# Mutating a helical minibinder against a four-helix bundle protein

The target was a four-helix bundle protein from Flavobacteriales, possibly one domain of a larger chain.

Target sequence: MVLSKKGCNLLLMPLYIENVRRAIHSMLNDVVEQSFAHVLAYPVDDESAHRLIKKANKSLKRIVLQAKQDNLIQDENLKQAALRNCVKQAQRTSLELLSELQVLRRNQLTLKQ

The starting binder was a 73-residue minibinder with two helices.

Starting sequence: VLSFYIKYRKEQLEDYKEELEEYKEDLKELKSEEGGDEERKIRIERVEDEIEYLERIIQRIKEEIKEIKEIEE

Co-folded model of the target and the binder:
């Protein structure tokens, strides 16, 4: 039974390790670049931004390692589920870190007002 | 602050270079095998595309580091 429908590209394409690693790297770069931009605007948050960048790098490198291990799974259905879970975990981590950054940004705007 | 960001970008460069070498090894193995069927040709193209992507992002990060150092005067 196929759950895919016309217009749902994610259901039509299997994940390859190359796509997973690229997606995770893109999310890491997004967190790093936004944290850096924040420090340029609000240098007092230097340590908080560095911590966010460090967390992002550590967490997403761990997820890449997990994806490389999951790519060795022989059962194709289990492998696909595991790889999709790695992407979802990376998305969740990235969004959590960006949310922390947004809190820092709002606090700085309030303090300067 | 800028020195910390540069440090992390340099660390990321090393990680990307290792990944690039892994894909280059994969490509070498794929090209050395007999068979040459369509599935292998597609896999070769996919790995080649990823190598190009990694080379571009490595170059982009190097340029970013250079630009940041110029801002520090």
């Amino acid at each position: 039974m196929v759950l895919s429908k016309k217009g749902c590209n994610l259901l039509l394409m299997p994940l390859y390790i190359e796509n997973v690693r690229r997606a995770i790297h893109s999310m890491l770069n997004d967190v790093v670049e936004q944290s850096f931009a924040h420090v340029l605007a609000y240098p007092v948050d230097d340590e908080s931004a560095h911590r966010l960048i460090k967390k992002a790098n550590k967490s997403l490198k761990r997820i890449v390692l997990q994806a490389k291990q999951d790519n060795l799974i022989q059962d194709e259905n289990l492998k696909q589920a595991a790889l999709r879970n790695c992407v979802k975990q990376a998305q969740r981590t990235s969004l959590e870190l960006l949310s922390e950054l947004q809190v820092l940004r709002r606090n700085q705007l309030t303090l300067k007002q | 602050v800028l020195s910390f960001y540069i440090k992390y970008r340099k660390e990321q460069l090393e990680d990307y270079k290792e990944e690039l070498e892994e894909y280059k090894e994969d490509l070498k193995e794929l090209k050395s095998e007999e068979g040459g069927d369509e599935e292998r040709k597609i896999r070769i193209e996919r790995v080649e595309d990823e190598i190009e992507y990694l080379e571009r992002i490595i170059q982009r990060i190097k340029e970013e580091i250079k630009e940041i150092k110029e801002i520090e005067e």

The site ran along the target's helices, from charged Glu18, Arg21 and Arg22, past His25 and Glu33, to hydrophobic Val32, Phe36 and Val39. The binder's first helix made most of the contacts, while its second reached the charged end.

Nothing here was measured: the structures were modelled, and every effect on binding was a computational judgment of the predicted interface. Each round mutated the baseline, meaning the best binder so far, and was compared with it.

## Round 1: Arg43Leu and Asp49Ala

In the binder's second helix, Arg43 had no lasting target contact and Asp49 only grazed the target's Arg22. The double mutant ranked worse and could not be placed reliably on the target. Removing two charges may have disturbed the match with the site's charged end.

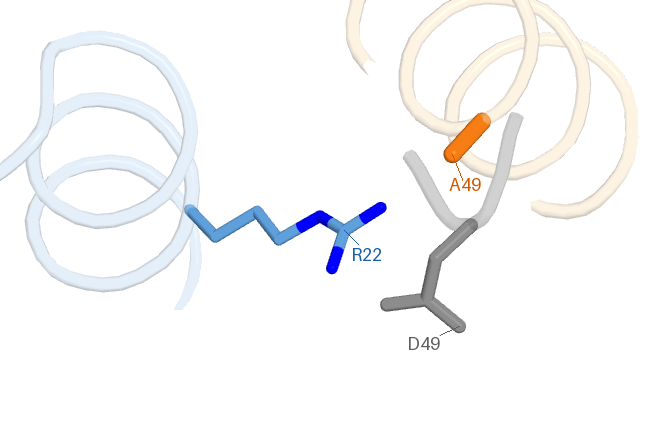
Asp49Ala near the target's Arg22, with the old side chain gray, the new one orange and target residues blue. Throughout, dashed lines are the polar contacts of just the one model drawn; the text goes by what most predictions agree on, which may be fewer bonds.

## Round 2: Arg43Trp

The binder's Arg43, not a regular part of the interface, was now mutated alone. This variant scored below the baseline, again with an uncertain placement. Both hydrophobic replacements had fared poorly, suggesting a preference for a polar or positive residue that direct contacts did not explain.

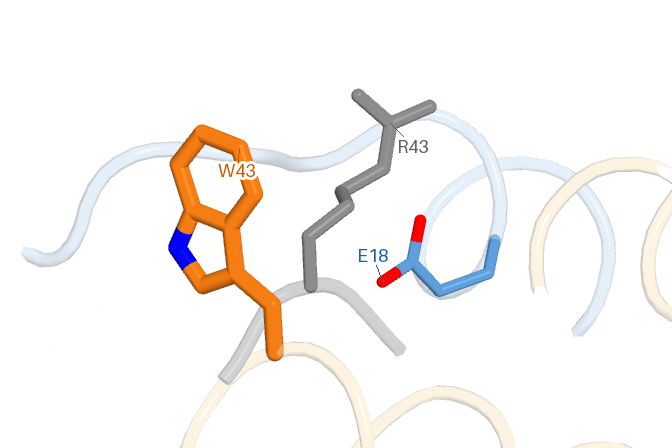
Arg43Trp with the target's Glu18.

## Round 3: Tyr8Trp and Lys69Glu

Tyr8, in the binder's first helix, rested against the target's Ile53, while Lys69, late in the second, made no consistent contact. Predicted binding was greatly improved, and both mutations entered the baseline.

The binder shifted, bringing Trp8 against the target's Leu28 and Val32. Binder Tyr5 left Val32 and hydrogen-bonded to the target's Glu33. The larger indole ring plausibly covered the hydrophobic surface better, although a contribution from Glu69, still out of contact, could not be excluded.

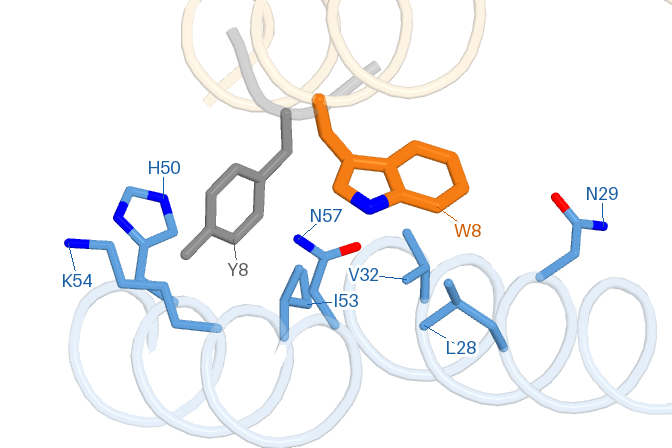
Tyr8Trp among target residues including Leu28, Val32, Ile53 and Asn57.

## Round 4: Tyr5Ile and Tyr53Met

Binder Tyr5 met the target's Glu33 and Phe36, and binder Tyr53 lay against the target's Arg22. The calculation strongly disfavored the pair.

In a shifted pose, Ile5 touched the target's Phe36 and Leu40 but could not hydrogen-bond, and Met53 hardly reached Arg22. Binder Glu19 also lost its salt bridge to the target's Arg21. Either tyrosine may have mattered, since their flat rings suit both aromatic and arginine neighbors.

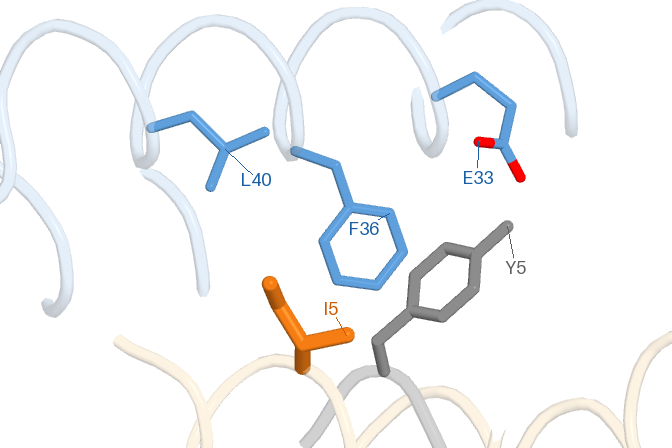
Tyr5Ile with the target's Glu33, Phe36 and Leu40.

## Round 5: Ile71Glu

Ile71 sat near the binder's C-terminus, off the interface. The mutant scored far below the baseline. Glu71 was off the interface too, so contacts offered no explanation; perhaps the isoleucine helped hold the binder's helices together.

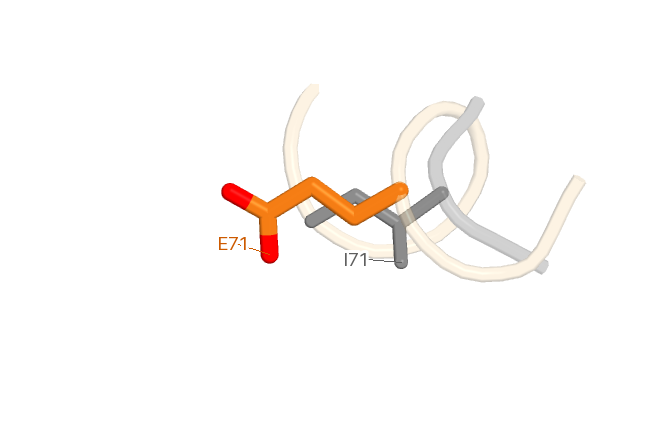
Ile71Glu, with no target residue near enough to draw.

## Round 6: Arg9Glu and Glu19Lys

Binder Arg9 formed a salt bridge with the target's Glu33 and a hydrogen bond with its Asn29. Binder Glu19 paired with the target's Arg21 and hydrogen-bonded to its His25. Reversing both charges sharply reduced predicted binding, and no dependable pose emerged. Each new side chain would have faced a like charge, making repulsion a likely cause.

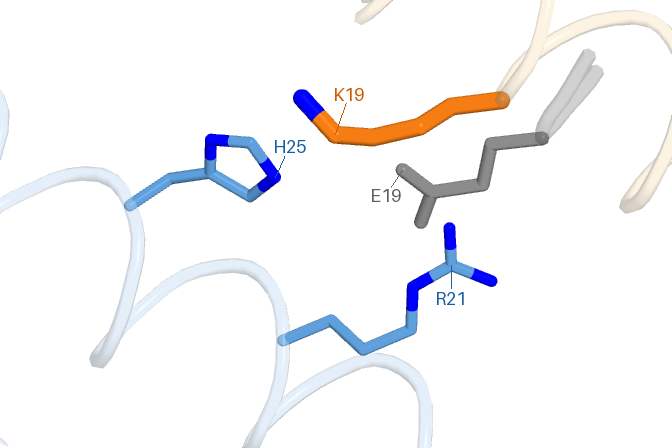
Glu19Lys with the target's Arg21 and His25.

## Round 7: Phe4Ala

Phe4, early in the binder's first helix, touched the target's Phe36, His50 and Ile53. The alanine variant ranked better and became the baseline.

Ala4 retained only the Phe36 contact, but binder Trp8 gained packing against the target's Glu33 and Phe36 and a hydrogen bond to its Asn57. Removing the bulky ring apparently let the tryptophan settle in. That seemed to outweigh the loss of polar links from binder Tyr5, Arg9 and Asp15 to the target's Glu33, Asn29 and Lys61, respectively.

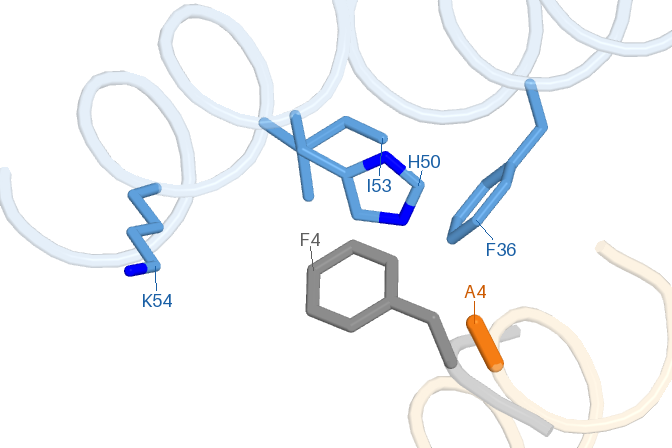
Phe4Ala with the target's Phe36, His50, Ile53 and Lys54.

## Round 8: Val1Ile and Arg46Leu

The binder's N-terminal Val1 touched the target's Val39 and Leu40. Its Arg46 lay against the target's Tyr16 and formed a salt bridge with Glu18 there. The result scored below the baseline.

The pose moved, with Ile1 meeting the target's Pro43 and Leu46 its Glu18 and Asn19. Leucine could not keep the salt bridge, and binder Trp8 left the target's Asn29 and Val32. Either loss could have been costly.

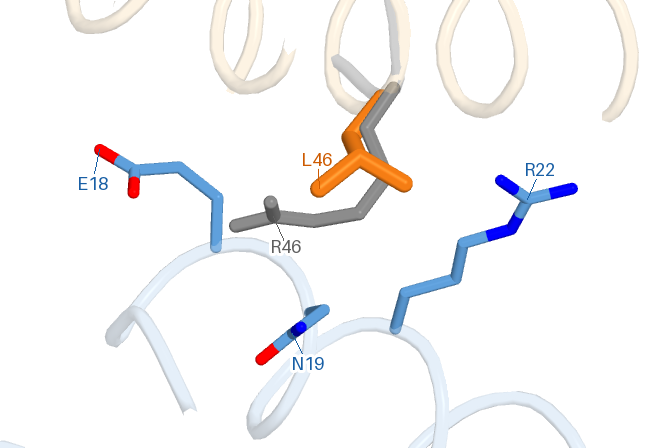
Arg46Leu with the target's Glu18, Asn19 and Arg22, the old binder overlaid on the new pose.

## Round 9: Val1Asn and Ile57Val

Binder Val1 sat against the target's Val39 and Leu40, whereas binder Ile57 had no regular target partner. This combination ranked far worse.

Asn1 only brushed those two residues, and Val57 stayed out of contact. Binder Ala4 lost the target's Phe36, and binder Arg46 its bridge to the target's Glu18. A polar amide probably suited the greasy patch poorly, though shortening residue 57 might also have loosened the binder.

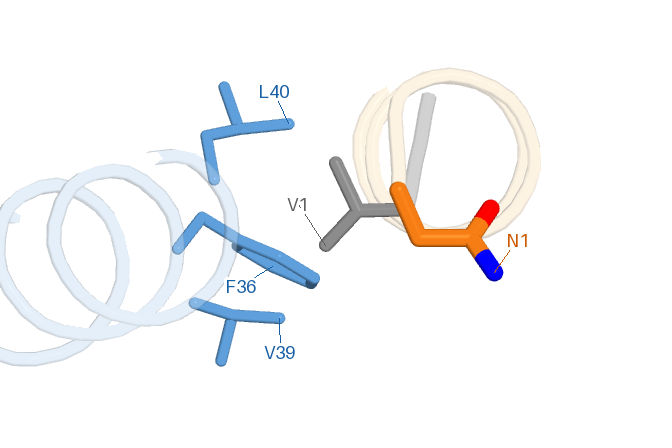
Val1Asn with the target's Phe36, Val39 and Leu40.

## Round 10: Tyr5Asp and Glu22Lys

Binder Tyr5 leaned on the target's Phe36, and binder Glu22 bridged its Arg21 and Lys68. Predicted binding was greatly reduced, and the complex could not be modelled with confidence. Aspartate would put a charge beside a hydrophobic ring, and lysine a positive charge between two others, so both were plausible causes.

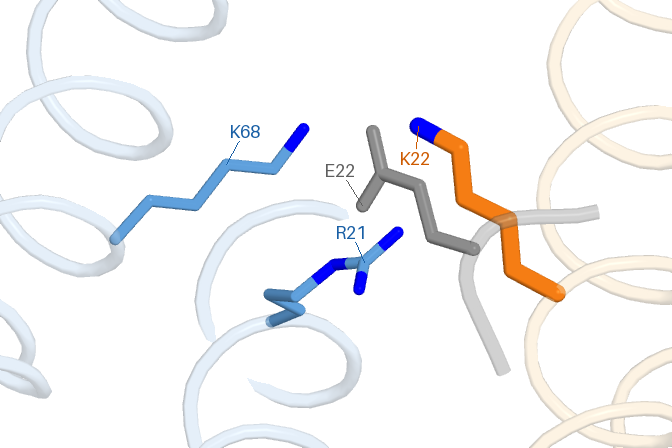
Glu22Lys with the target's Arg21 and Lys68.

## Round 11: Arg9Leu and Glu22Pro

Both original binder residues formed salt bridges, Arg9 to the target's Glu33 and Glu22 to its Arg21 and Lys68. The calculation disfavored the change.

Neither replacement held a target contact, although binder Glu19 picked up the target's Lys68 and binder Tyr5 its Glu33. These gains apparently did not offset the missing bridges, and proline may also have strained the helix.

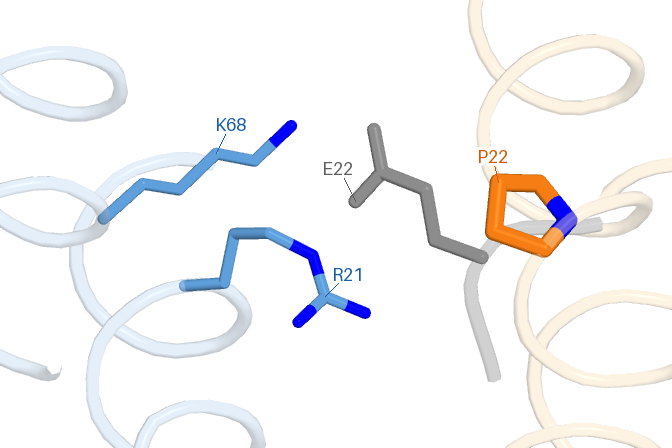
Glu22Pro with the target's Arg21 and Lys68.

## Round 12: Arg9Lys and Ile68Leu

Binder Arg9 paired with the target's Glu33, while binder Ile68 lay outside the interface. The variant scored above the baseline and replaced it.

Lys9 preserved the salt bridge, and binder Tyr5 now packed against and hydrogen-bonded to the same glutamate. Lysine's slimmer tip may have made room for the tyrosine while keeping the charge. Leu68 gained no target contact, but its share of the improvement was not isolated.

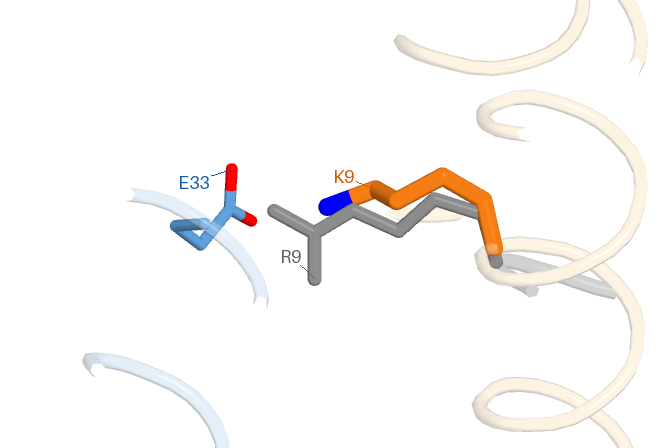
Arg9Lys with the target's Glu33.

## Round 13: Trp8Tyr and Glu19Asp

Binder Trp8 covered the target's Asn29, Val32, Glu33 and Phe36 and hydrogen-bonded to its Asn57. Binder Glu19 paired with the target's Arg21. The double mutant ranked far worse.

Asp19 kept the salt bridge. Tyr8 hydrogen-bonded to the target's Asn29 and touched its Val32 and Asn57, but no longer reached Glu33 or Phe36. The smaller ring was therefore the likelier cause, consistent with round 3.

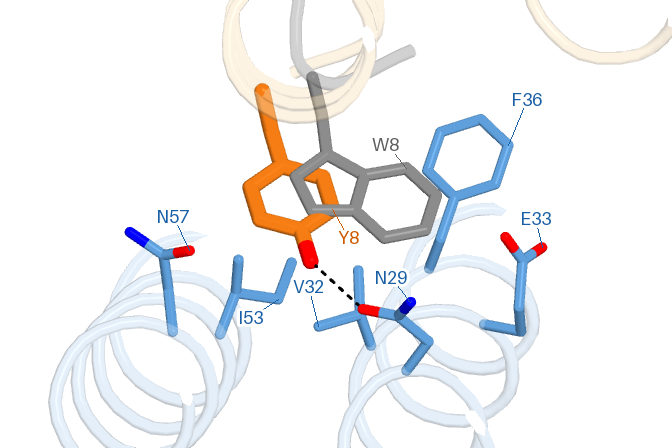
Trp8Tyr among target residues including Asn29, Val32, Phe36 and Asn57.

## Round 14: Lys9Tyr and Tyr23Trp

Binder Lys9 bridged to the target's Glu33, and binder Tyr23 rested on its Glu18. This pair scored far below the baseline.

Trp23 added a contact with the target's Ile17. Tyr9 offered Glu33 only a neutral hydrogen bond, and binder Tyr5 lost hold of that glutamate. The weakened network was a plausible cause, though the added bulk at 23 could also have hurt.

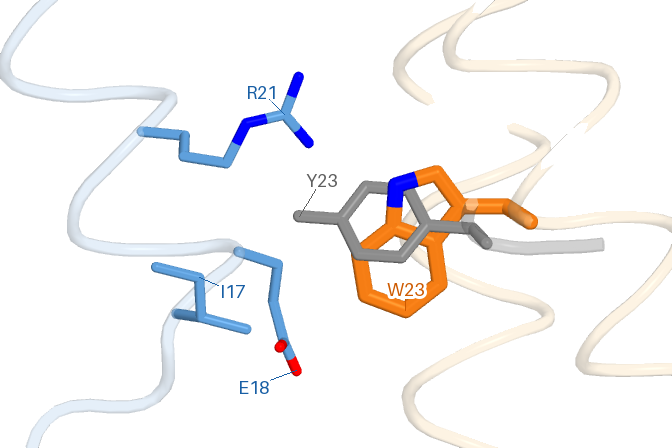
Tyr23Trp with the target's Ile17, Glu18 and Arg21.

## Round 15: Gln12Lys and Glu19Met

Binder Gln12 skimmed the target's His25, Asn29 and Asn57, and binder Glu19 paired with its Arg21. Predicted binding was essentially unchanged, so the baseline stood.

Lys12 remained marginal, while Met19 lay against the target's Arg21 and His25, perhaps compensating for the lost salt bridge with packing. Binder Arg43 took over from Arg46 in bridging the target's Glu18, and binder Asp26 came close to that like charge.

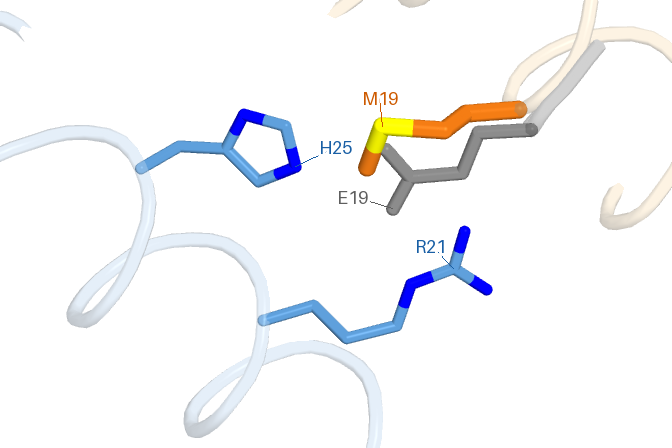
Glu19Met with the target's Arg21 and His25.

## Round 16: Glu19Met and Glu33Lys

Binder Glu19, the partner of the target's Arg21, was mutated alongside the binder's own Glu33, a loop residue off the interface. The variant ranked about level with the baseline and was not kept.

Lys33 found no partner, Met19 again met the target's Arg21 and His25, and the same arginine swap occurred. Binder Tyr16 lost its His25 contact. The repeated result suggested that position 19 did not need a charge.

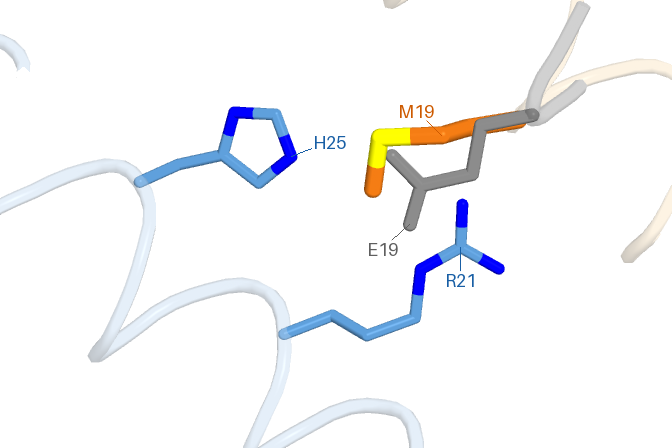
Glu19Met beside the target's Arg21 and His25.

## Round 17: Ala4Phe and Glu22Trp

Binder Ala4 touched the target's Phe36, and binder Glu22 linked its Arg21 and Lys68. The calculation strongly disfavored these mutations.

Trp22 made no lasting contact, forfeiting both bridges. Phe4 returned to the target's His50 and Ile53, while binder Trp8 lost the very contacts it had gained in round 7. That reversal supported the idea that a ring at position 4 hindered the tryptophan.

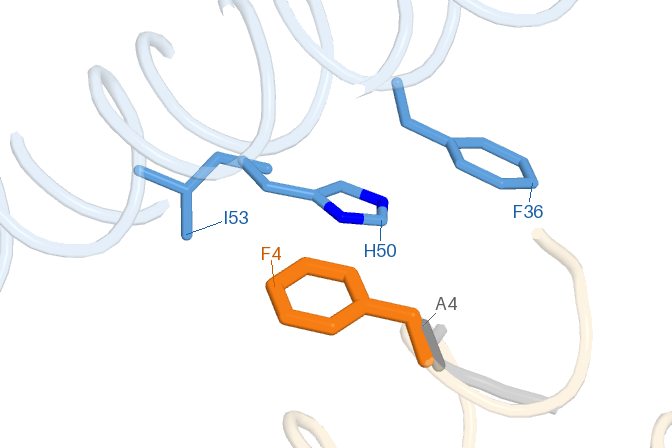
Ala4Phe with the target's Phe36, His50 and Ile53.

## Round 18: Lys9Leu and Tyr53Trp

Binder Lys9 paired with the target's Glu33, and binder Tyr53 lay along its Arg22. Predicted binding fell steeply.

Trp53 still met Arg22, but Leu9 lost contact with the target. Binder Glu22 also lost its bridge to the target's Arg21, while binder Glu19 gained one to the target's Lys68. As in round 11, losing the charge at position 9 probably contributed.

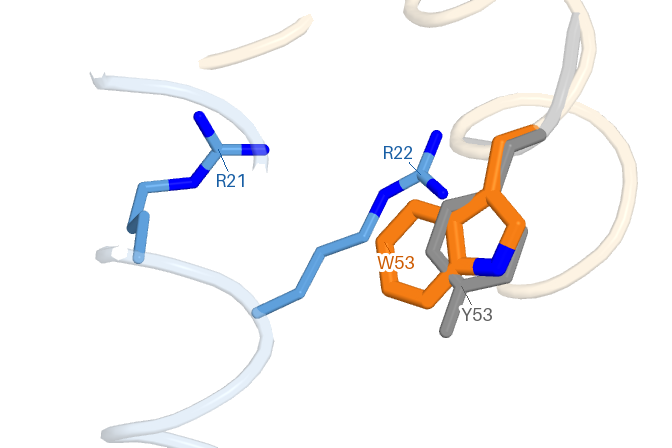
Tyr53Trp with the target's Arg21 and Arg22.

## What this target wants from a binder

The best design came from round 12 and carried Phe4Ala, Tyr8Trp, Arg9Lys, Ile68Leu and Lys69Glu. It scored far above the start, with a confidently predicted interface.

Final sequence: VLSAYIKWKKEQLEDYKEELEEYKEDLKELKSEEGGDEERKIRIERVEDEIEYLERIIQRIKEEIKELEEIEE

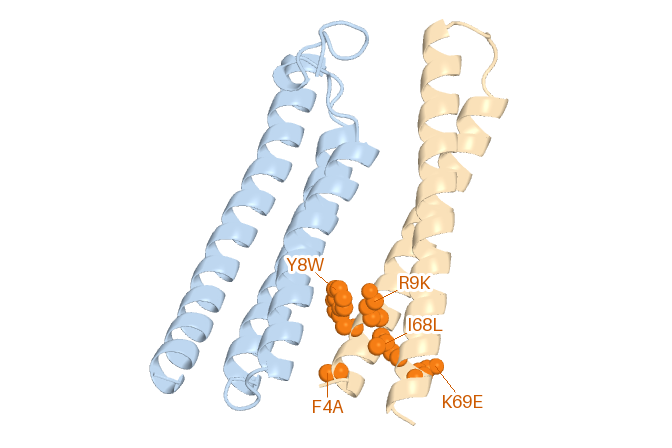
The final complex, with the target pale blue, the binder pale orange and side chains changed from the start as orange spheres.

Around the target's Val32 and Phe36, the predictions favored tryptophan at binder position 8, with a small residue at 4 apparently giving it room. They also favored tyrosine at 5 and a positive residue at 9, both engaging the target's Glu33, and valine at 1 beside its Val39.

At the charged end, the preferred binder kept Glu22 between the target's Arg21 and Lys68, Arg46 against its Glu18, and Glu50 and Tyr53 against its Arg22. Glu50 was never varied, and the others changed only in pairs, so their individual importance remained inferred. Position 19 accepted glutamate or methionine.

The calculations argued against bulk at position 4, a smaller ring at 8, and removing or reversing the charges at 9 and 22. They also discouraged treating noncontacting positions as free to change, since Arg43Trp and Ile71Glu each reduced predicted binding on their own.